# Redesigning a minibinder against a Bacteroidota alkylhydroperoxidase

Target alkylhydroperoxidase: MEKRISIHNLEPKAYKALIGLEEYLSNTDISLTLKQLIKIRSSQINNCAFCINMHTKEALANGETQRRIFLLSAWREALDFYTDQEKVVIEMTEEITLIHQHGLRSETYQKALKVFNENQIAQIIMAIITINTWNRIAVSTHKPIVD

Starting binder, 64 residues: MRAFLRFADRVKRDYPGNESVIALVDAAIFQYYMMTDDEDDDDLSPATQDLIAFITEIIERRIQ

This is the structural model for those sequences.
Amino acid sequence: MEKRISIHNLEPKAYKALIGLEEYLSNTDISLTLKQLIKIRSSQINNCAFCINMHTKEALANGETQRRIFLLSAWREALDFYTDQEKVVIEMTEEITLIHQHGLRSETYQKALKVFNENQIAQIIMAIITINTWNRIAVSTHKPIVD
Amino acid sequence: MRAFLRFADRVKRDYPGNESVIALVDAAIFQYYMMTDDEDDDDLSPATQDLIAFITEIIERRIQ
């Protein structure tokens, strides 16, 4: 891959703004497990190798299993491996990441209301937006995989 | 191990099972790697020191 710019080096204030979003997300009503599924699924859809590598390590360190991670990209064929809350979160992640296709569909939003309160739905949406922001930075700048 | 990663490990050991702290530290580790160049690296660049200070301040506010 061609070497590209470092946004942090050129525009450090952008990274300061982004850590503010991470501060917000670190103290929400959304479990660590749900946040990690959001990060991995969005990173798979956006083809961010750096992000997949980092977030799968995070998830494994926090008790996630390899099997659930391996099945995540085909979760609709593995429904018994995920809770009702997890399935809704994964579906929201796909639709909001692929926002251009259909946006967040009414059916998905209605499912979310059955398993989350409105504040939690807002937190889930913000978590998905934040990981998509990082995915786009890493992919656009050709961030290499780190050990 | 790099100084930032030693700091992050220490914070996680000091607050085991605290999901808020874990999420914050994981976000900081991610940003650390986004900021660093694998070819050359000073142990504690000014940007990395700022990140450490920021995370420390947030944790202190939350534990209080």

The site is mostly helical. The binder's second helix lays Phe30, Tyr33 and Met34 against a largely hydrophobic patch that includes target Phe50, Met54 and Trp134. Its third helix runs past target Ile19, Glu23 and Ser26.

All structures and binding outcomes here come from computation, not experiment. Each mutant is compared with the parent sequence, meaning the best design so far.

## D26N

Binder Asp26, in the second helix, hydrogen-bonds to target Asn62 and lies against the like-charged target Glu58. With D26N, the binder is predicted to grip the target about the same.

Asn26 still touches Glu58 but loses the hydrogen bond, which may cancel any relief from charge repulsion. The parent sequence stays.

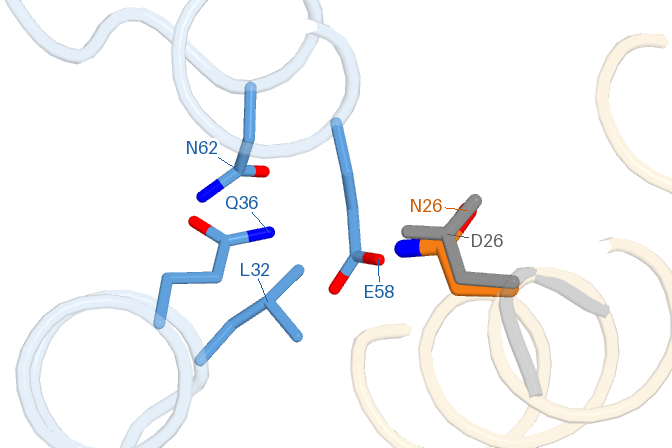
D26N, with the old side chain in gray, the new in orange, and target Leu32, Gln36, Glu58 and Asn62 in blue. Dashes in these pictures mark polar contacts in a single prediction; a bond that most other predictions lack is treated as absent in the text.

## A23D

Binder Ala23, one helical turn earlier, rests against target Ser26. The prediction for A23D: a better binder.

Asp23 keeps that contact, reaches target Leu32 and forms salt bridges with target Lys35 and Lys39. Giving these lysines a negative partner probably explains the gain, although contacts also shift elsewhere, including a new salt bridge from binder Asp37 to target Lys143. This mutant becomes the parent sequence.

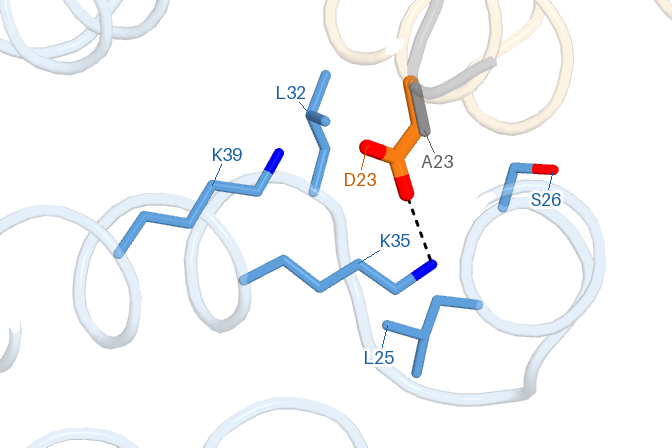
A23D among target Leu25, Ser26, Leu32, Lys35 and Lys39.

## Y33V

Binder Tyr33 packs against target Phe50, Met54 and Val146, and its backbone hydrogen-bonds to target Lys143. All told, the Y33V mutant is expected to bind more weakly.

Valine keeps the same partners, so local contacts do not explain the drop. Losses elsewhere, including binder Asp37's salt bridge and the hydrogen bond from binder Ser45 to target Asn9, may contribute. Tyr33 stays.

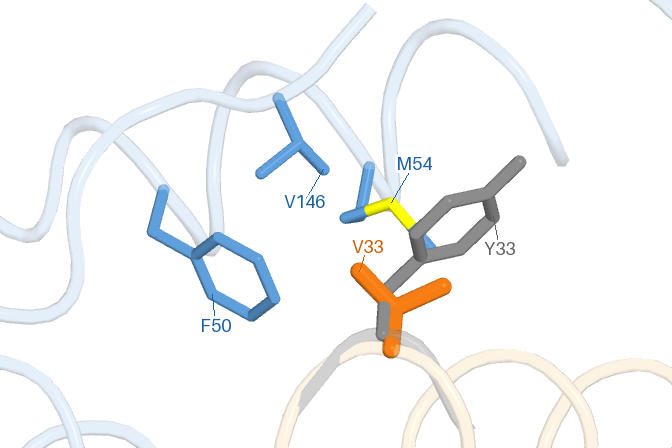
Y33V beside target Phe50, Met54 and Val146.

## R61G

Binder Arg61, in the third helix, forms a salt bridge with target Glu23. With R61G, the modelled grip on the target is worse.

Glycine makes no lasting target contact. The lost charge pair is a likely cause, and glycine may also loosen the helix. The change is dropped.

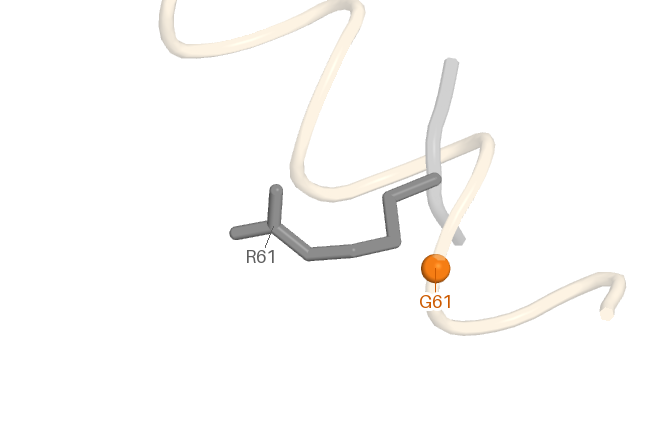
R61G, with the old binder overlaid on the new pose and no target residue near enough to draw.

## E19T, M35L and I55F

Binder Glu19 touches target Leu32 and hydrogen-bonds to its backbone. Binder Met35 meets target His8 and Tyr15, while binder Ile55 meets target Ile19. E19T, M35L and I55F together: a worse binder, by prediction.

Leu35 and Phe55 keep their predecessors' partners, but Thr19 and nearby binder Ile22 both lose touch with Leu32. That loss or a poorer fit of the new hydrophobic side chains could be responsible, and no single change can be blamed. None is kept.

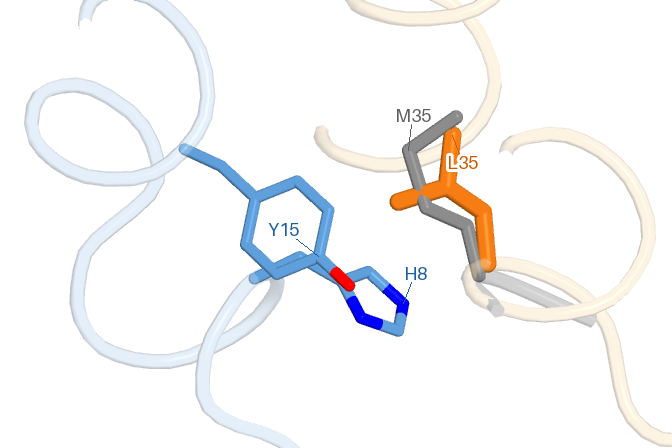
M35L beside target His8 and Tyr15.

## S20L, D26H and Y33L

Binder Ser20 hydrogen-bonds to the backbone of target Ser26, binder Asp26 bonds to target Asn62, and binder Tyr33 lies on the hydrophobic patch. All told, the S20L, D26H and Y33L mutant is computed to bind far more weakly.

Leu20 and His26 give up those hydrogen bonds, and Leu33 no longer reaches target Val146. Several losses along one helix plausibly add up, though their shares are unknown. The parent sequence stands.

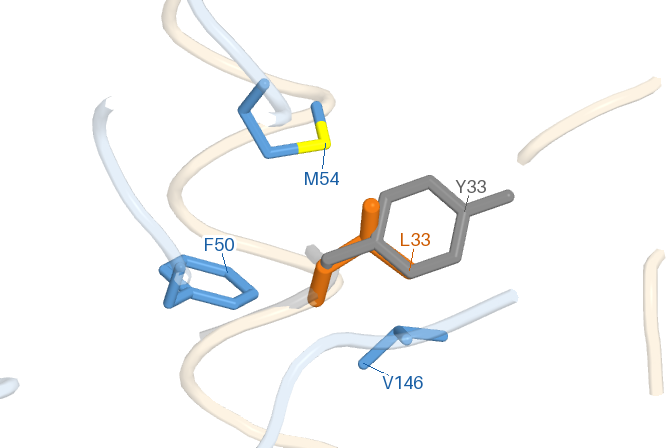
Y33L with target Phe50, Met54 and Val146.

## I58R

Binder Ile58, in the third helix, leans on target Glu23. With I58R, the predicted grip is about the same.

Arg58 adds a salt bridge to Glu23, while binder Arg62 loses its hydrogen bond to that residue's backbone. Since binder Arg61 already pairs with this glutamate, another positive charge may offer little. Ile58 stays.

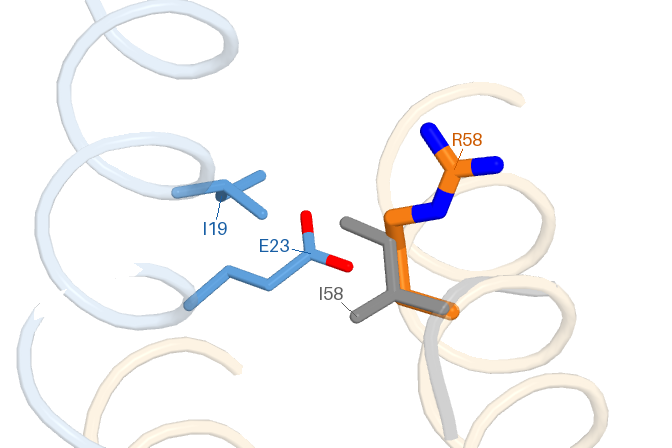
I58R near target Ile19 and Glu23.

## Q31A, D38G and Q49V

Binder Gln31, in the second helix, packs against target Ile19 and Trp134. Binder Asp38 in the following loop and Gln49 in the third helix have no stable target partners. The computed result for Q31A, D38G and Q49V: a better binder.

Ala31 only grazes Trp134, Gly38 brushes target Val146, and Val49 stays out of contact, so the contacts offer no clear explanation. Removing a polar group from hydrophobic surroundings might help, as might a more flexible loop, but neither is tested alone. All three changes enter the parent sequence.

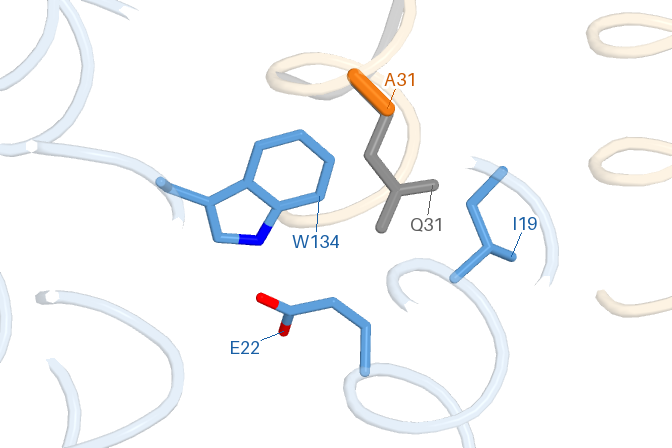
Q31A with target Ile19, Glu22 and Trp134.

## Y15H, A28G and Y33V

The binder's own Tyr15, in a loop, and Ala28, in the second helix, make no persistent target contact. Binder Tyr33 still meets target Phe50, Met54 and Val146. All told, the Y15H, A28G and Y33V mutant is predicted to bind much like the parent sequence, and it is not adopted.

Val33 again keeps those partners, and this time binder Asp37's salt bridge survives. The cost of valine here seems to depend on the surrounding sequence.

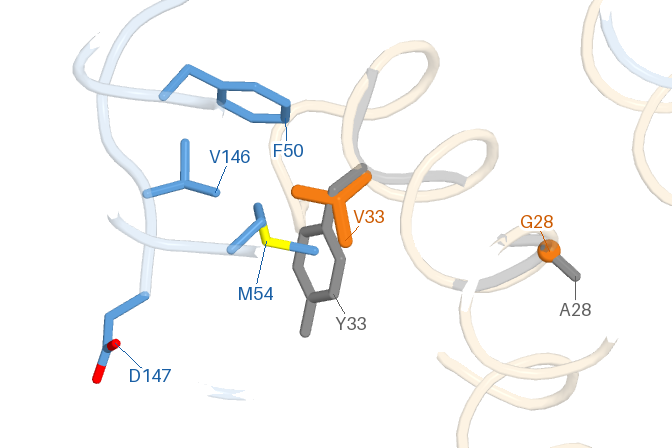
Y33V and A28G with target Phe50, Met54, Val146 and Asp147.

## D43Q, I58R and R62K

Binder Asp43 sits in a loop without a steady partner, and binder Ile58 touches target Glu23. Binder Arg62 hydrogen-bonds to that glutamate's backbone and to target Ser26. With D43Q, I58R and R62K, the binder is expected to hold on about as well.

Gln43 remains unengaged, Arg58 pairs with Glu23, and Lys62 bonds to target Ser26 and Asn27. This looks like an even trade of polar contacts, and the parent sequence stays.

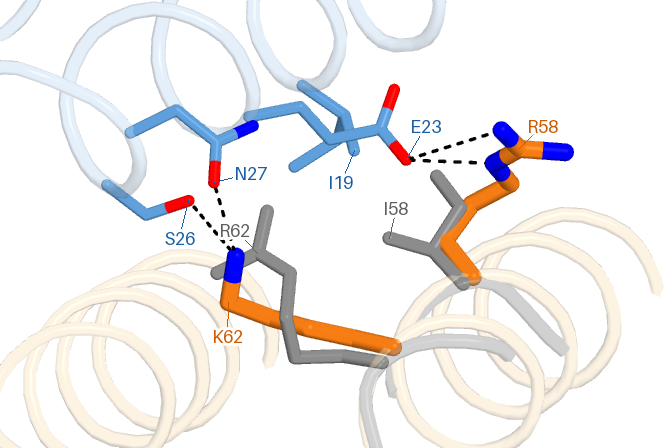
R62K and I58R near target Ile19, Glu23, Ser26 and Asn27.

## R62K

Here binder Arg62, which links the end of the third helix to target Glu23 and Ser26, changes alone. R62K: essentially no change in predicted binding.

Lysine keeps the bond to Ser26 and exchanges the Glu23 backbone for target Asn27. Either long hydrogen-bond donor appears to suit this polar spot. Arg62 is retained.

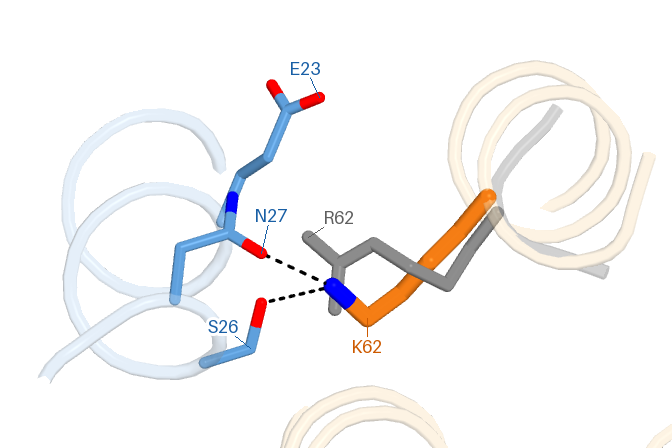
R62K beside target Glu23, Ser26 and Asn27.

## L24Q, F30S and R62F

Binder Leu24 touches target Ser26, and binder Arg62 bonds to target Glu23 and Ser26. Binder Phe30 nestles among target Phe50, Cys51, Met54, His55 and Trp134. All told, the L24Q, F30S and R62F mutant is modelled to bind far more weakly.

Ser30 hydrogen-bonds to target Glu58 but retains only Met54 of the ring's partners. Gln24 bonds to Ser26, and Phe62 replaces hydrogen bonding with packing. Emptying the aromatic pocket is the likeliest cause, although F30S is not isolated. The mutant is discarded.

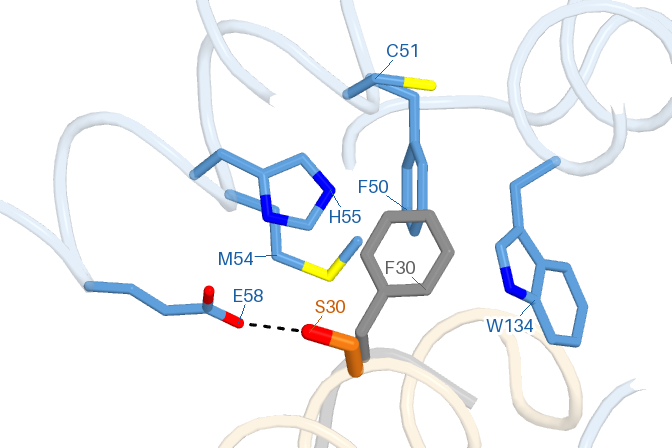
F30S amid target Phe50, Cys51, Met54, His55, Glu58 and Trp134.

## D37G

Binder Asp37, in the loop after the second helix, forms a salt bridge with target Lys143 and touches target Pro144. With D37G, the computed grip is about the same.

Glycine loses these contacts and merely skims target Val146. The salt bridge may be worth little by itself, as is common when water competes for charged groups. Asp37 stays.

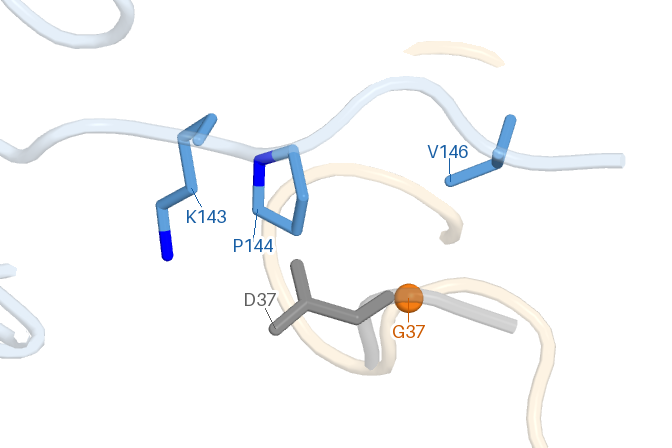
D37G near target Lys143, Pro144 and Val146.

## E19A, I29V and D37E

Binder Glu19 engages target Leu32, binder Ile29 lightly brushes target Met54, and binder Asp37 pairs with target Lys143. E19A, I29V and D37E together: no appreciable change in expected binding.

Ala19 lets go of Leu32, Val29 keeps its faint contact, and Glu37 preserves the salt bridge. Glu19's contacts thus appear dispensable, unless the other changes compensate. The parent sequence is unchanged.

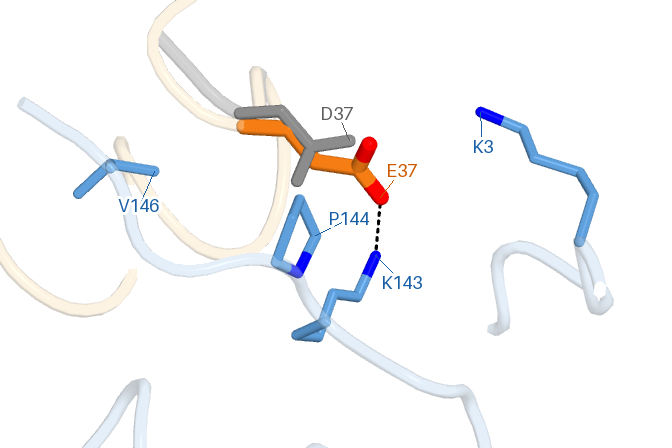
D37E with target Lys3, Lys143, Pro144 and Val146.

## D37E

Binder Asp37, the partner of target Lys143 and Pro144, now becomes glutamate on its own. All told, the D37E mutant is predicted to bind about as strongly.

The longer side chain keeps these contacts and adds packing against Lys143. Together with D37G, this suggests a tolerant position. The change is not carried forward.

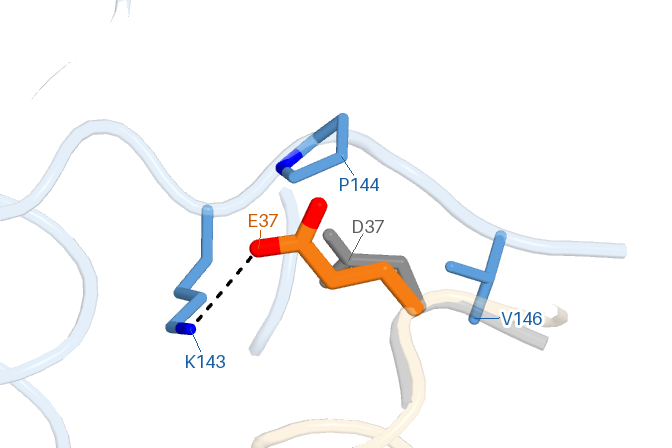
D37E beside target Lys143, Pro144 and Val146.

## E39L, A47P and F54D

Binder Glu39, in the loop, has no regular target partner. In the third helix, binder Ala47 grazes target His8, Asn9 and Pro12, and binder Phe54 lies against target Lys16 and Ile19. With E39L, A47P and F54D, the modelled grip is about the same.

Leu39 stays unengaged, Pro47 settles against Asn9 and Pro12, and Asp54 trades the ring's packing for a salt bridge with Lys16. Gains and losses may balance. None of the changes is kept.

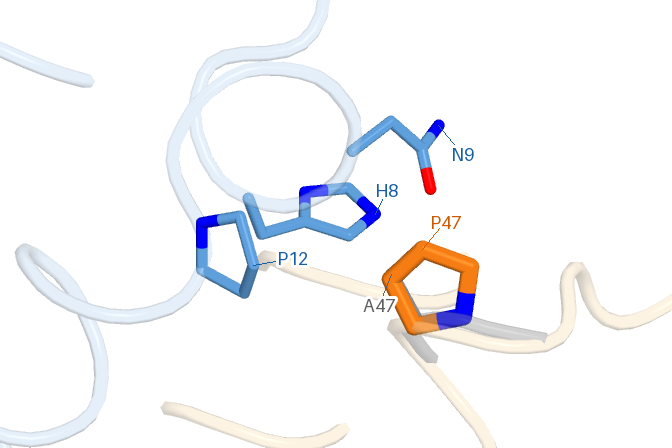
A47P near target His8, Asn9 and Pro12.

## R62Q

Binder Arg62, hydrogen-bonded to target Glu23 and Ser26, becomes an uncharged glutamine. R62Q: no real change in computed binding.

Gln62 bonds to target Asn27 instead, suggesting that this position does not need a positive charge. The parent sequence stays.

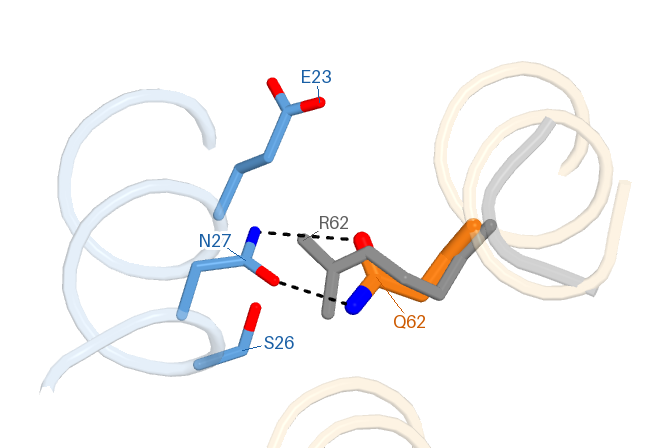
R62Q beside target Glu23, Ser26 and Asn27.

## What the predictions favor

The best design carries A23D, Q31A, D38G and Q49V. It is predicted to bind far better than the starting design, and its interface is modelled with confidence.

Final binder: MRAFLRFADRVKRDYPGNESVIDLVDAAIFAYYMMTDGEDDDDLSPATVDLIAFITEIIERRIQ

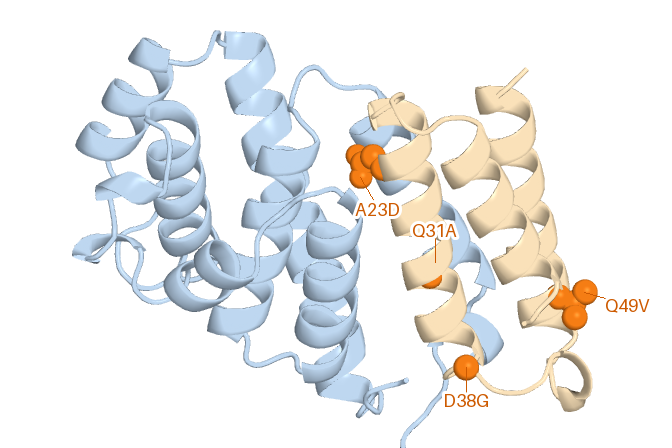
The final complex, with the target in pale blue, the binder in pale orange and the side chains that differ from the start as orange spheres.

The predictions favor a hydrophobic center with well-placed charges around it. Binder Phe30 fills the pocket by target Phe50, Met54 and Trp134, supported by binder Tyr33 and by Met34, which is never varied. Position 23 does better with aspartate facing target Lys35 and Lys39, and position 61 with arginine facing target Glu23. Ala31, Gly38 and Val49 in the binder are favored as a set.

Binder position 37 accepts an acid or glycine, and position 62 accepts several long polar side chains. Extra positive charge at position 58 brings no predicted gain.

The clearest things to avoid are glycine at binder position 61 and, depending on the background, valine at 33. Combined changes also argue, less directly, against a small polar residue at 30 and against disturbing positions 20, 26 and 33 together.